# Designing a minibinder for an immunity protein 35 domain

The target is an Immunity protein 35 domain-containing protein from Pseudonocardiaceae.

Target sequence: MNQQLTDDLRNVDFTTLVSRFVTDQAPRVFAVVVEYGEQTDAEIIGWGMELPCGAYMVTTDGRNQYVLTEPEHALRYVHSRTNTTPHLVWATPNPDK

Starting binder: GKKEPEYRVIIFIYKDGATDKSPPSDDPDDPLPDEVVRRIPFTVKGISSIDLVAALFDLAADLKSRGIKDVDFKIINLN

A model of the two together, with the target as the first chain:
């Protein structure tokens, strides 16, 4: 509950309105992370964002980009090797999870 | 001189509800995994990465309107 913020919005200027619009529209950002071993080491191998139309992801080495139906499909394109585990890690927490 | 931008694109169309976690091969000569209905590779030149991504989202929307709901695109940088 944010009653003080509600009162302040009565007199908000243009720059504040634009910031709030951008914040409300900002996509959720995720990383694709490979865990080596069991909690031994990890590497970010890709970054992506959830969009109304699906998801977009790039690999950190710059070799590949992906246009995906949904963010979880990113894990389809991580090579599974012995003793590795891929993860989809959101840069901001999802409150429904 | 500078080369025009060039990308290899692989379209992967999956069965509805596919949950495969292994990367499908992008080589057209390799066997098609059971969960993949179609694998369509092609090369594009002279388009920016941003314009290519936008075009592929538009294609995904068109495919969805035709009942093809599980589509991913892999874009390989050839530059």
């Amino acid at each position: 509950m944010n009653q003080q913020l509600t009162d302040d919005l009565r007199n908000v200027d243009f720059t504040t309105l634009v910031s709030r619009f951008v914040t409300d529209q900002a996509p959720r950002v995720f990383a694709v992370v490979v865990e080596y071993g069991e909690q031994t080491d990890a590497e970010i191998i890709g970054w992506g964002m959830e969009l109304p139309c699906g998801a977009y992801m790039v690999t950190t080495d710059g070799r590949n980009q992906y246009v995906l139906t949904e963010p979880e499909h990113a894990l389809r394109y991580v090579h599974s090797r012995t003793n590795t585990t891929p993860h989809l890690v959101w840069a901001t927490p999802n409150p429904d999870k | 001189g500078k080369k025009e931008p060039e990308y290899r694109v692989i379209i992967f169309i999956y069965k509805d509800g596919a949950t495969d976690k292994s990367p499908p091969s992008d080589d057209p000569d390799d066997p098609l995994p059971d969960e993949v209905v179609r694998r369509i590779p092609f090369t594009v030149k002279g388009i920016s990465s941003i314009d290519l991504v936008a075009a592929l989202f538009d294609l995904a929307a068109d495919l969805k309107s035709r009942g093809i709901k599980d589509v991913d695109f892999k874009i390989i940088n050839l530059n």

All structures here are computed, and every binding outcome is a prediction drawn from them, not a measurement.

## A18E/S22D/S49N

Q: The binder's loop residues Ala18 and Ser22 graze target Arg76, while its helical Ser49 hydrogen-bonds to target Gln65. What does A18E/S22D/S49N do?

A: It is predicted to be neutral, so the starting design remains the parent, the best so far. Asn49 keeps the hydrogen bond, and neither new acid forms a salt bridge with Arg76.

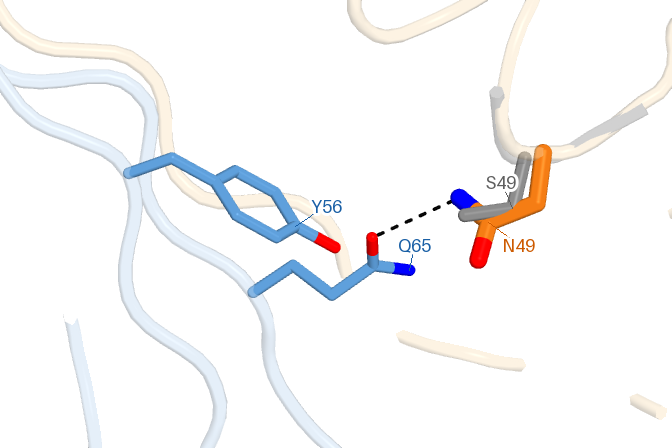
S49N near target Tyr56 and Gln65, with the old side chain gray, the new one orange and target residues blue. Dashes in these pictures mark polar contacts in a single prediction; the discussion ignores those that don't recur across predictions.

## F57V

Q: Phe57, on the binder's helix, rests against target Leu51, Cys53, Tyr56 and Val67. How does the smaller F57V fare?

A: The modelled interface holds steady, and the parent stays. Val57 only brushes Leu51 and Val67, suggesting that the ring's broad contact is dispensable.

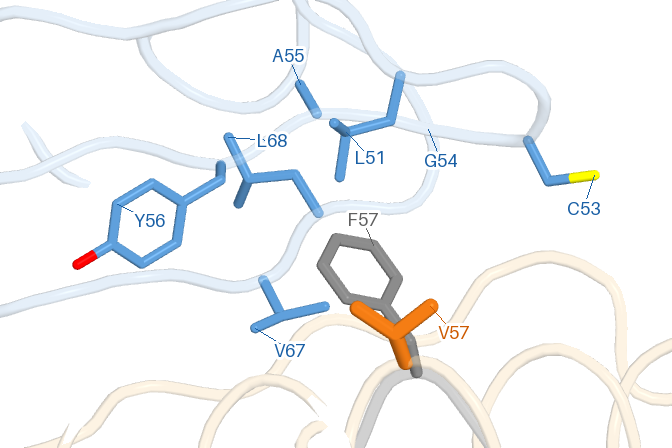
F57V beside target Leu51, Cys53, Tyr56 and Val67.

## F73Y

Q: Phe73, in the binder's third strand, pairs backbones with target Val67 and leans on its side chain. What happens with F73Y?

A: Predicted binding is about the same, and the parent is retained. Tyr73 preserves both interactions, while its hydroxyl finds no target partner.

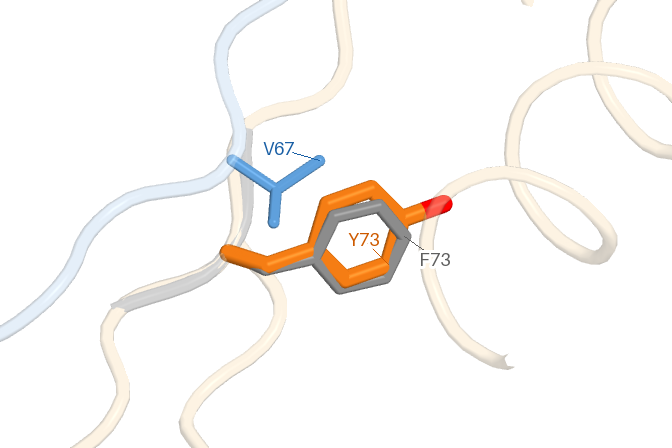
F73Y next to target Val67.

## V71M/K74D/I75H

Q: Along that strand, Val71's backbone hydrogen-bonds to target Thr69, Lys74 lies against target Tyr66, and Ile75 pairs and packs with target Gln65. What about V71M/K74D/I75H?

A: This variant is predicted to bind far worse and is dropped. It has no reliable docked arrangement. Disrupted pairing between binder and target strands is plausible, though no single replacement can be blamed.

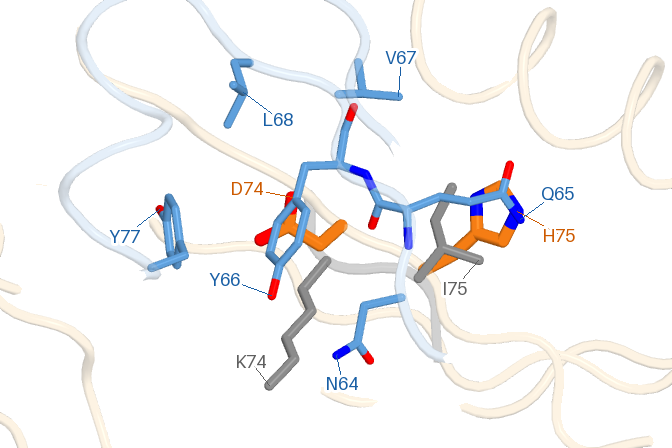
K74D and I75H overlaid on the parent's pose, near target Gln65, Tyr66 and Val67.

## A60Q

Q: The binder's helical Ala60 makes no consistent target contact. What is the effect of the longer, polar A60Q?

A: The modelled interface is no better or worse, so the parent stands. Gln60 hydrogen-bonds to the backbone of target Leu68, but binder Asn77 loses its bond to target Gly62, perhaps offsetting the gain.

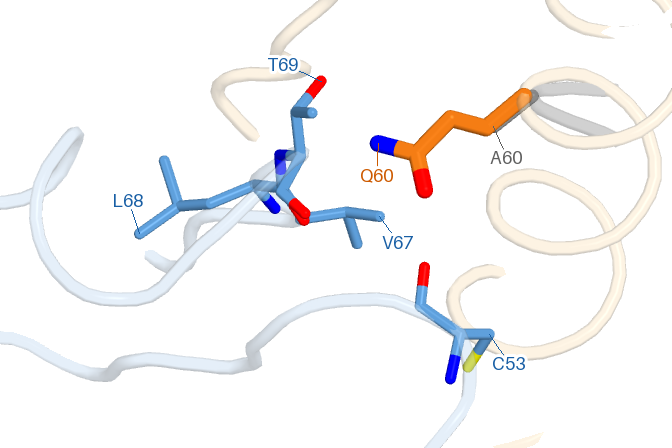
A60Q near target Val67, Leu68 and Thr69.

## D20N/F57N/I75E

Q: Binder Asp20 skims target Arg76, Phe57 covers the target patch around Val67, and Ile75 pairs with target Gln65. How does D20N/F57N/I75E compare?

A: The modelled interface deteriorates sharply, and the variant is discarded. Asn57 hardly reaches the patch. Glu75 keeps its Gln65 contacts, but nearby binder Asn77 loses its Gly62 bond and its packing against target Arg63. Since Phe57's ring seemed dispensable, the charge at 75 is a suspect, though not tested alone.

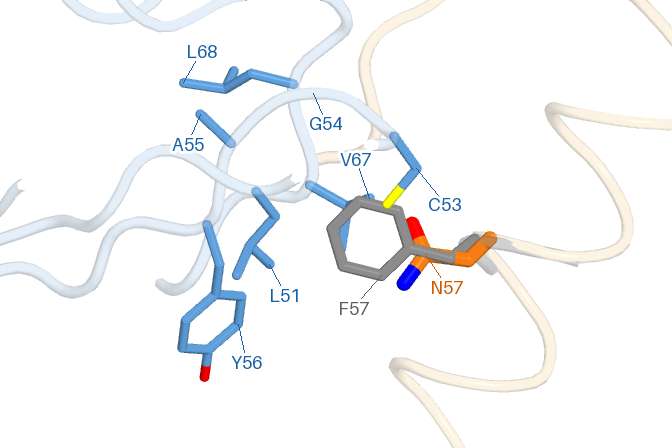
F57N beside target Leu51, Cys53, Tyr56 and Val67.

## K69S

Q: Lys69, in a binder loop, makes glancing contact with target Thr69. Does K69S change anything?

A: The replacement is predicted to be neutral and is not kept. Ser69 is just as peripheral, so the lysine's charge probably contributes little.

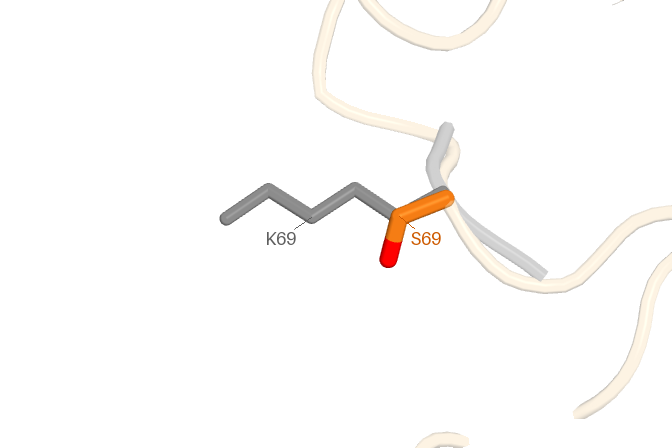
K69S, with no target residue close enough to draw.

## T19D

Q: The binder's loop residue Thr19 has no lasting target contact. What does the negative charge of T19D bring?

A: Predicted binding hardly moves, leaving the parent in place. Asp19 also stays clear of the target, apparently too distant to matter.

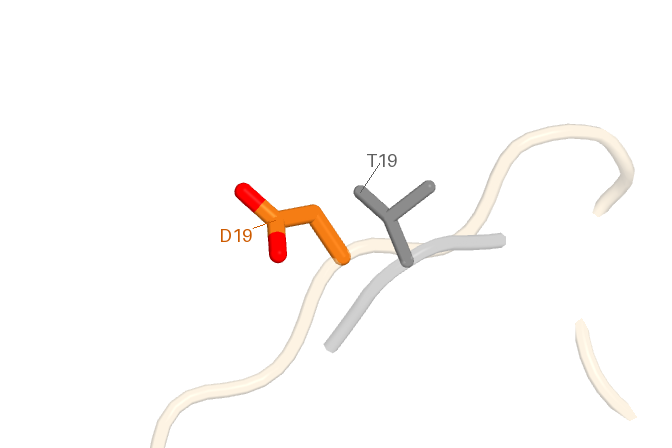
T19D, with no target residue near enough to show.

## K21I

Q: Lys21, in the same loop, also lacks a stable target contact. What follows from K21I?

A: The modelled interface improves, and this variant becomes the parent. Ile21 settles against target Arg76. Arginine has a hydrocarbon stem that isoleucine can cover, and removing a nearby positive charge may also help.

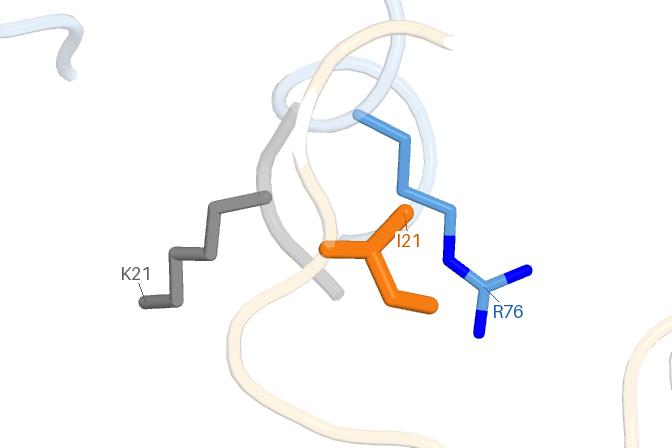
K21I alongside target Arg76.

## P23K/D72N/N77R

Q: Binder Pro23 touches target Tyr77 and His79, and binder Asn77 pairs backbones with target Arg63. Binder Asp72 sits against target Leu68, hydrogen-bonds to Thr69's backbone, His73 and Tyr77, and forms a salt bridge with Arg76. What does P23K/D72N/N77R do?

A: It is predicted to bind worse and is set aside. Lys23 contacts Tyr77 and Val78. Asn72 retains the hydrogen bonds but loses the salt bridge, while Arg77 gives up the pairing with Arg63. Binder Val71 also loses its backbone pairing with Thr69. Weaker anchoring at both ends of the strand is a likely explanation.

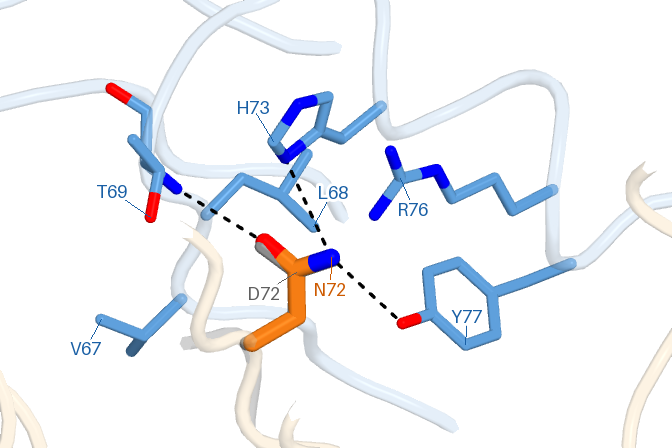
D72N among target Leu68, Thr69, His73, Arg76 and Tyr77.

## F57Q/I76M

Q: In the parent, Phe57 spans target Leu51, Cys53, Ala55, Tyr56 and Val67, while binder Ile76 just reaches target Arg63 and Asn64. How does F57Q/I76M perform?

A: Predicted binding is essentially unchanged, and the parent stays. Gln57 packs only against Cys53, and Met76 remains marginal. Position 57 evidently tolerates even a polar side chain.

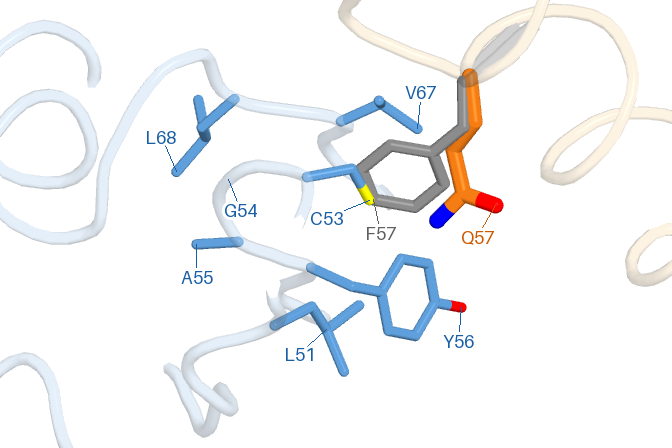
F57Q near target Leu51, Cys53, Tyr56 and Val67.

## K69D

Q: Binder Lys69 still only grazes target Thr69. What if K69D reverses its charge?

A: The reversal is predicted to be neutral and is not adopted. Asp69 makes the same faint contact, consistent with a position indifferent to charge.

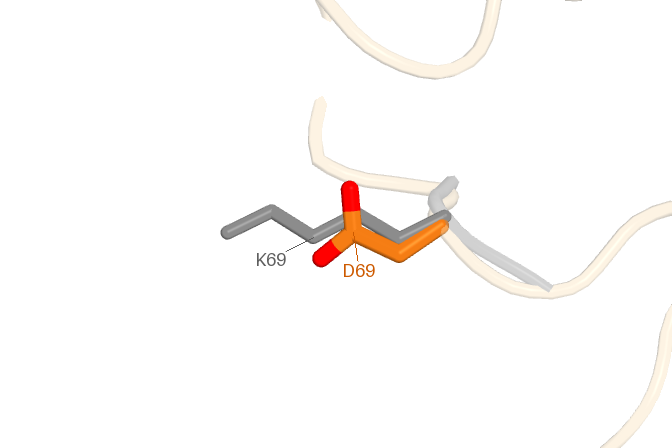
K69D, with no target residue within drawing range.

## K69G/D72Y

Q: Binder Lys69 sits at the interface's edge, whereas Asp72 bonds with target Thr69, His73, Arg76 and Tyr77. What comes of K69G/D72Y?

A: The pair is predicted to be strongly deleterious and is rejected. No dependable complex emerges. A bulky, uncharged tyrosine probably cannot fit aspartate's polar niche, although glycine's flexibility could contribute.

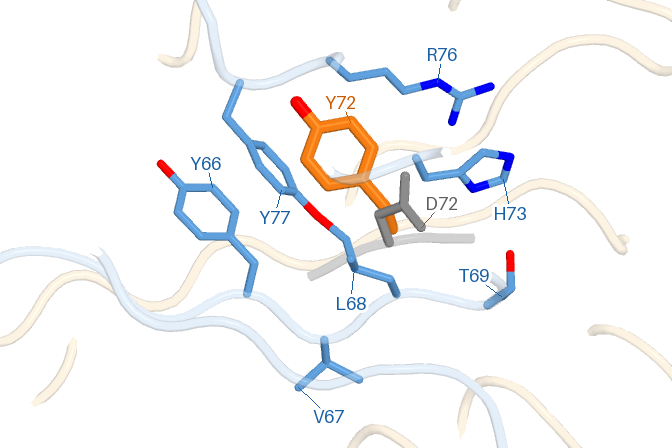
D72Y near target Leu68, Thr69, His73, Arg76 and Tyr77.

## P24R/F57A/I75L

Q: Binder Pro24 rests on target Tyr77, Phe57 on the patch around Val67, and Ile75 against target Gln65. Where does P24R/F57A/I75L land?

A: It is predicted to bind about as well as the parent, which is retained. Arg24 still touches Tyr77, Ala57 loses contact with the target, and Leu75 maintains both pairing and packing with Gln65. Another branched hydrophobic residue seems acceptable at 75.

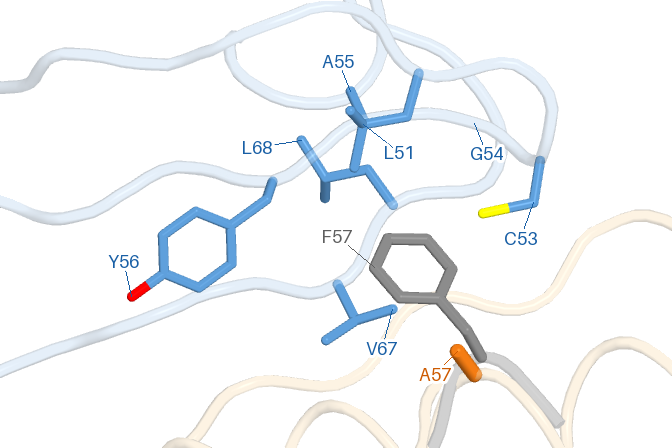
F57A facing target Leu51, Cys53, Tyr56 and Val67.

## K69E/I75N

Q: Binder Lys69 brushes target Thr69, and Ile75 lies along target Gln65. What is the result of K69E/I75N?

A: Predicted binding is far worse, with no trustworthy pose, so the variant is dropped. Because aspartate was tolerated at 69, Asn75 is the likelier cause. Asparagine is polar and favors strands less than isoleucine does, which could unsettle the pairing.

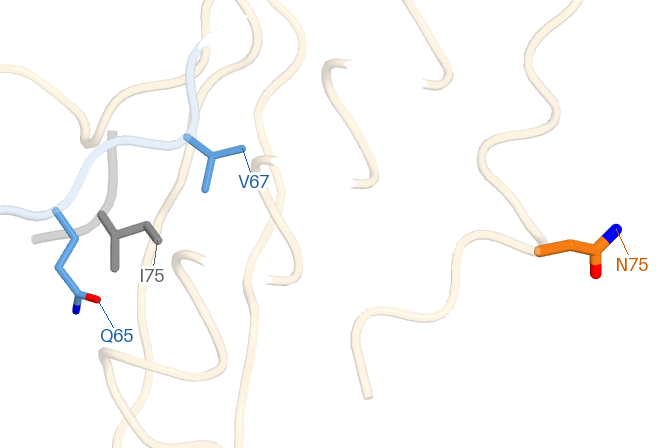
I75N superimposed on the parent's pose, near target Gln65 and Val67.

## P23K/T43I

Q: Pro23 contacts target Tyr77 and His79, while Thr43, in the binder's second strand, makes no steady target contact. What does P23K/T43I do?

A: It is predicted to bind better and becomes the new parent. Lys23 packs against Tyr77, Val78 and His79 and gains a backbone hydrogen bond with target Arg76, plausibly because lysine has the amide hydrogen that proline lacks. Binder Lys74 also picks up target Asn64. Ile43 stays off the target but might stabilize its own strand. The credit cannot be divided, especially as P23K also appeared in a poorer variant.

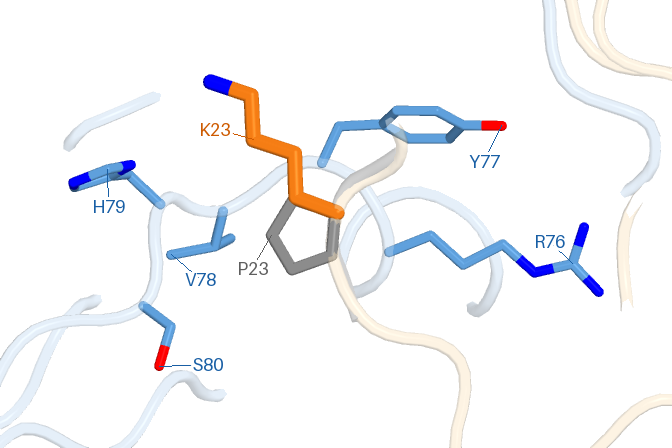
P23K beside target Arg76, Tyr77, Val78 and His79.

## F12Y/R38E/F73I

Q: Phe12, in the binder's first strand, leans on target Tyr77. Binder Arg38 has no regular target contact, and Phe73 pairs and packs with target Val67. How does F12Y/R38E/F73I fare?

A: The combination is predicted to be beneficial and is carried forward. Tyr12 and Ile73 preserve their predecessors' contacts, Glu38 makes none, and binder Val53 and Leu56 lose their packing against Val67. These contacts do not explain the gain. Isoleucine's preference for strands might help, but it was not tested alone.

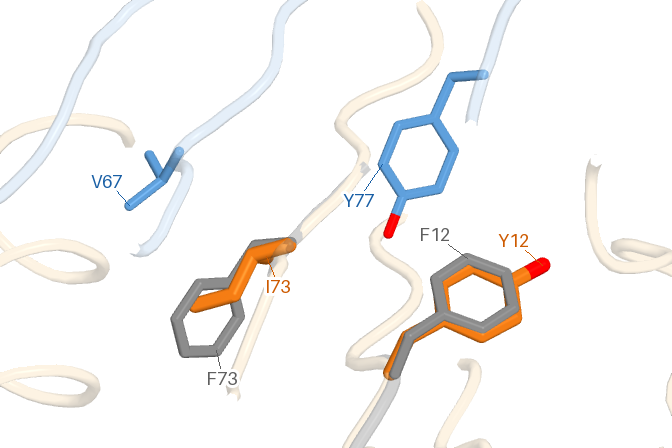
F73I and F12Y with target Val67 and Tyr77.

## The resulting design

The best design carries F12Y/K21I/P23K/R38E/T43I/F73I. It is predicted to bind far better than the starting design, with a confidently modelled interface.

Final binder: GKKEPEYRVIIYIYKDGATDISKPSDDPDDPLPDEVVERIPFIVKGISSIDLVAALFDLAADLKSRGIKDVDIKIINLN

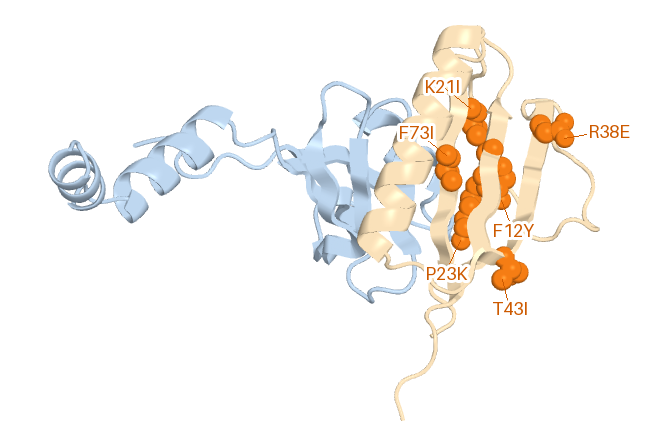
The final complex, with the target pale blue, the binder pale orange and side chains changed from the start as orange spheres.

## What this target wants

The predictions favor a binder strand whose positions 71, 73, 75 and 77 pair backbones with target Thr69, Val67, Gln65 and Arg63. Binder position 73 accepts phenylalanine, tyrosine or isoleucine, and 75 suits isoleucine or leucine. Aspartate is favored at 72, where its small acidic side chain engages target His73, Arg76 and Tyr77.

The target's Arg76 and Tyr77 form a second anchor. The best model surrounds them with aromatic residues at binder positions 12 and 14, isoleucine at 21, lysine at 23 with its backbone hydrogen bond, and a further salt bridge from Asp70.

Binder position 57 seems forgiving despite phenylalanine's broad contact, as does 69, and extra acids in the loop near Arg76 bring no predicted gain. The changes to avoid are replacing Asp72 and putting polar or charged residues at 75. Every such variant is predicted to bind worse, though each also carried other replacements.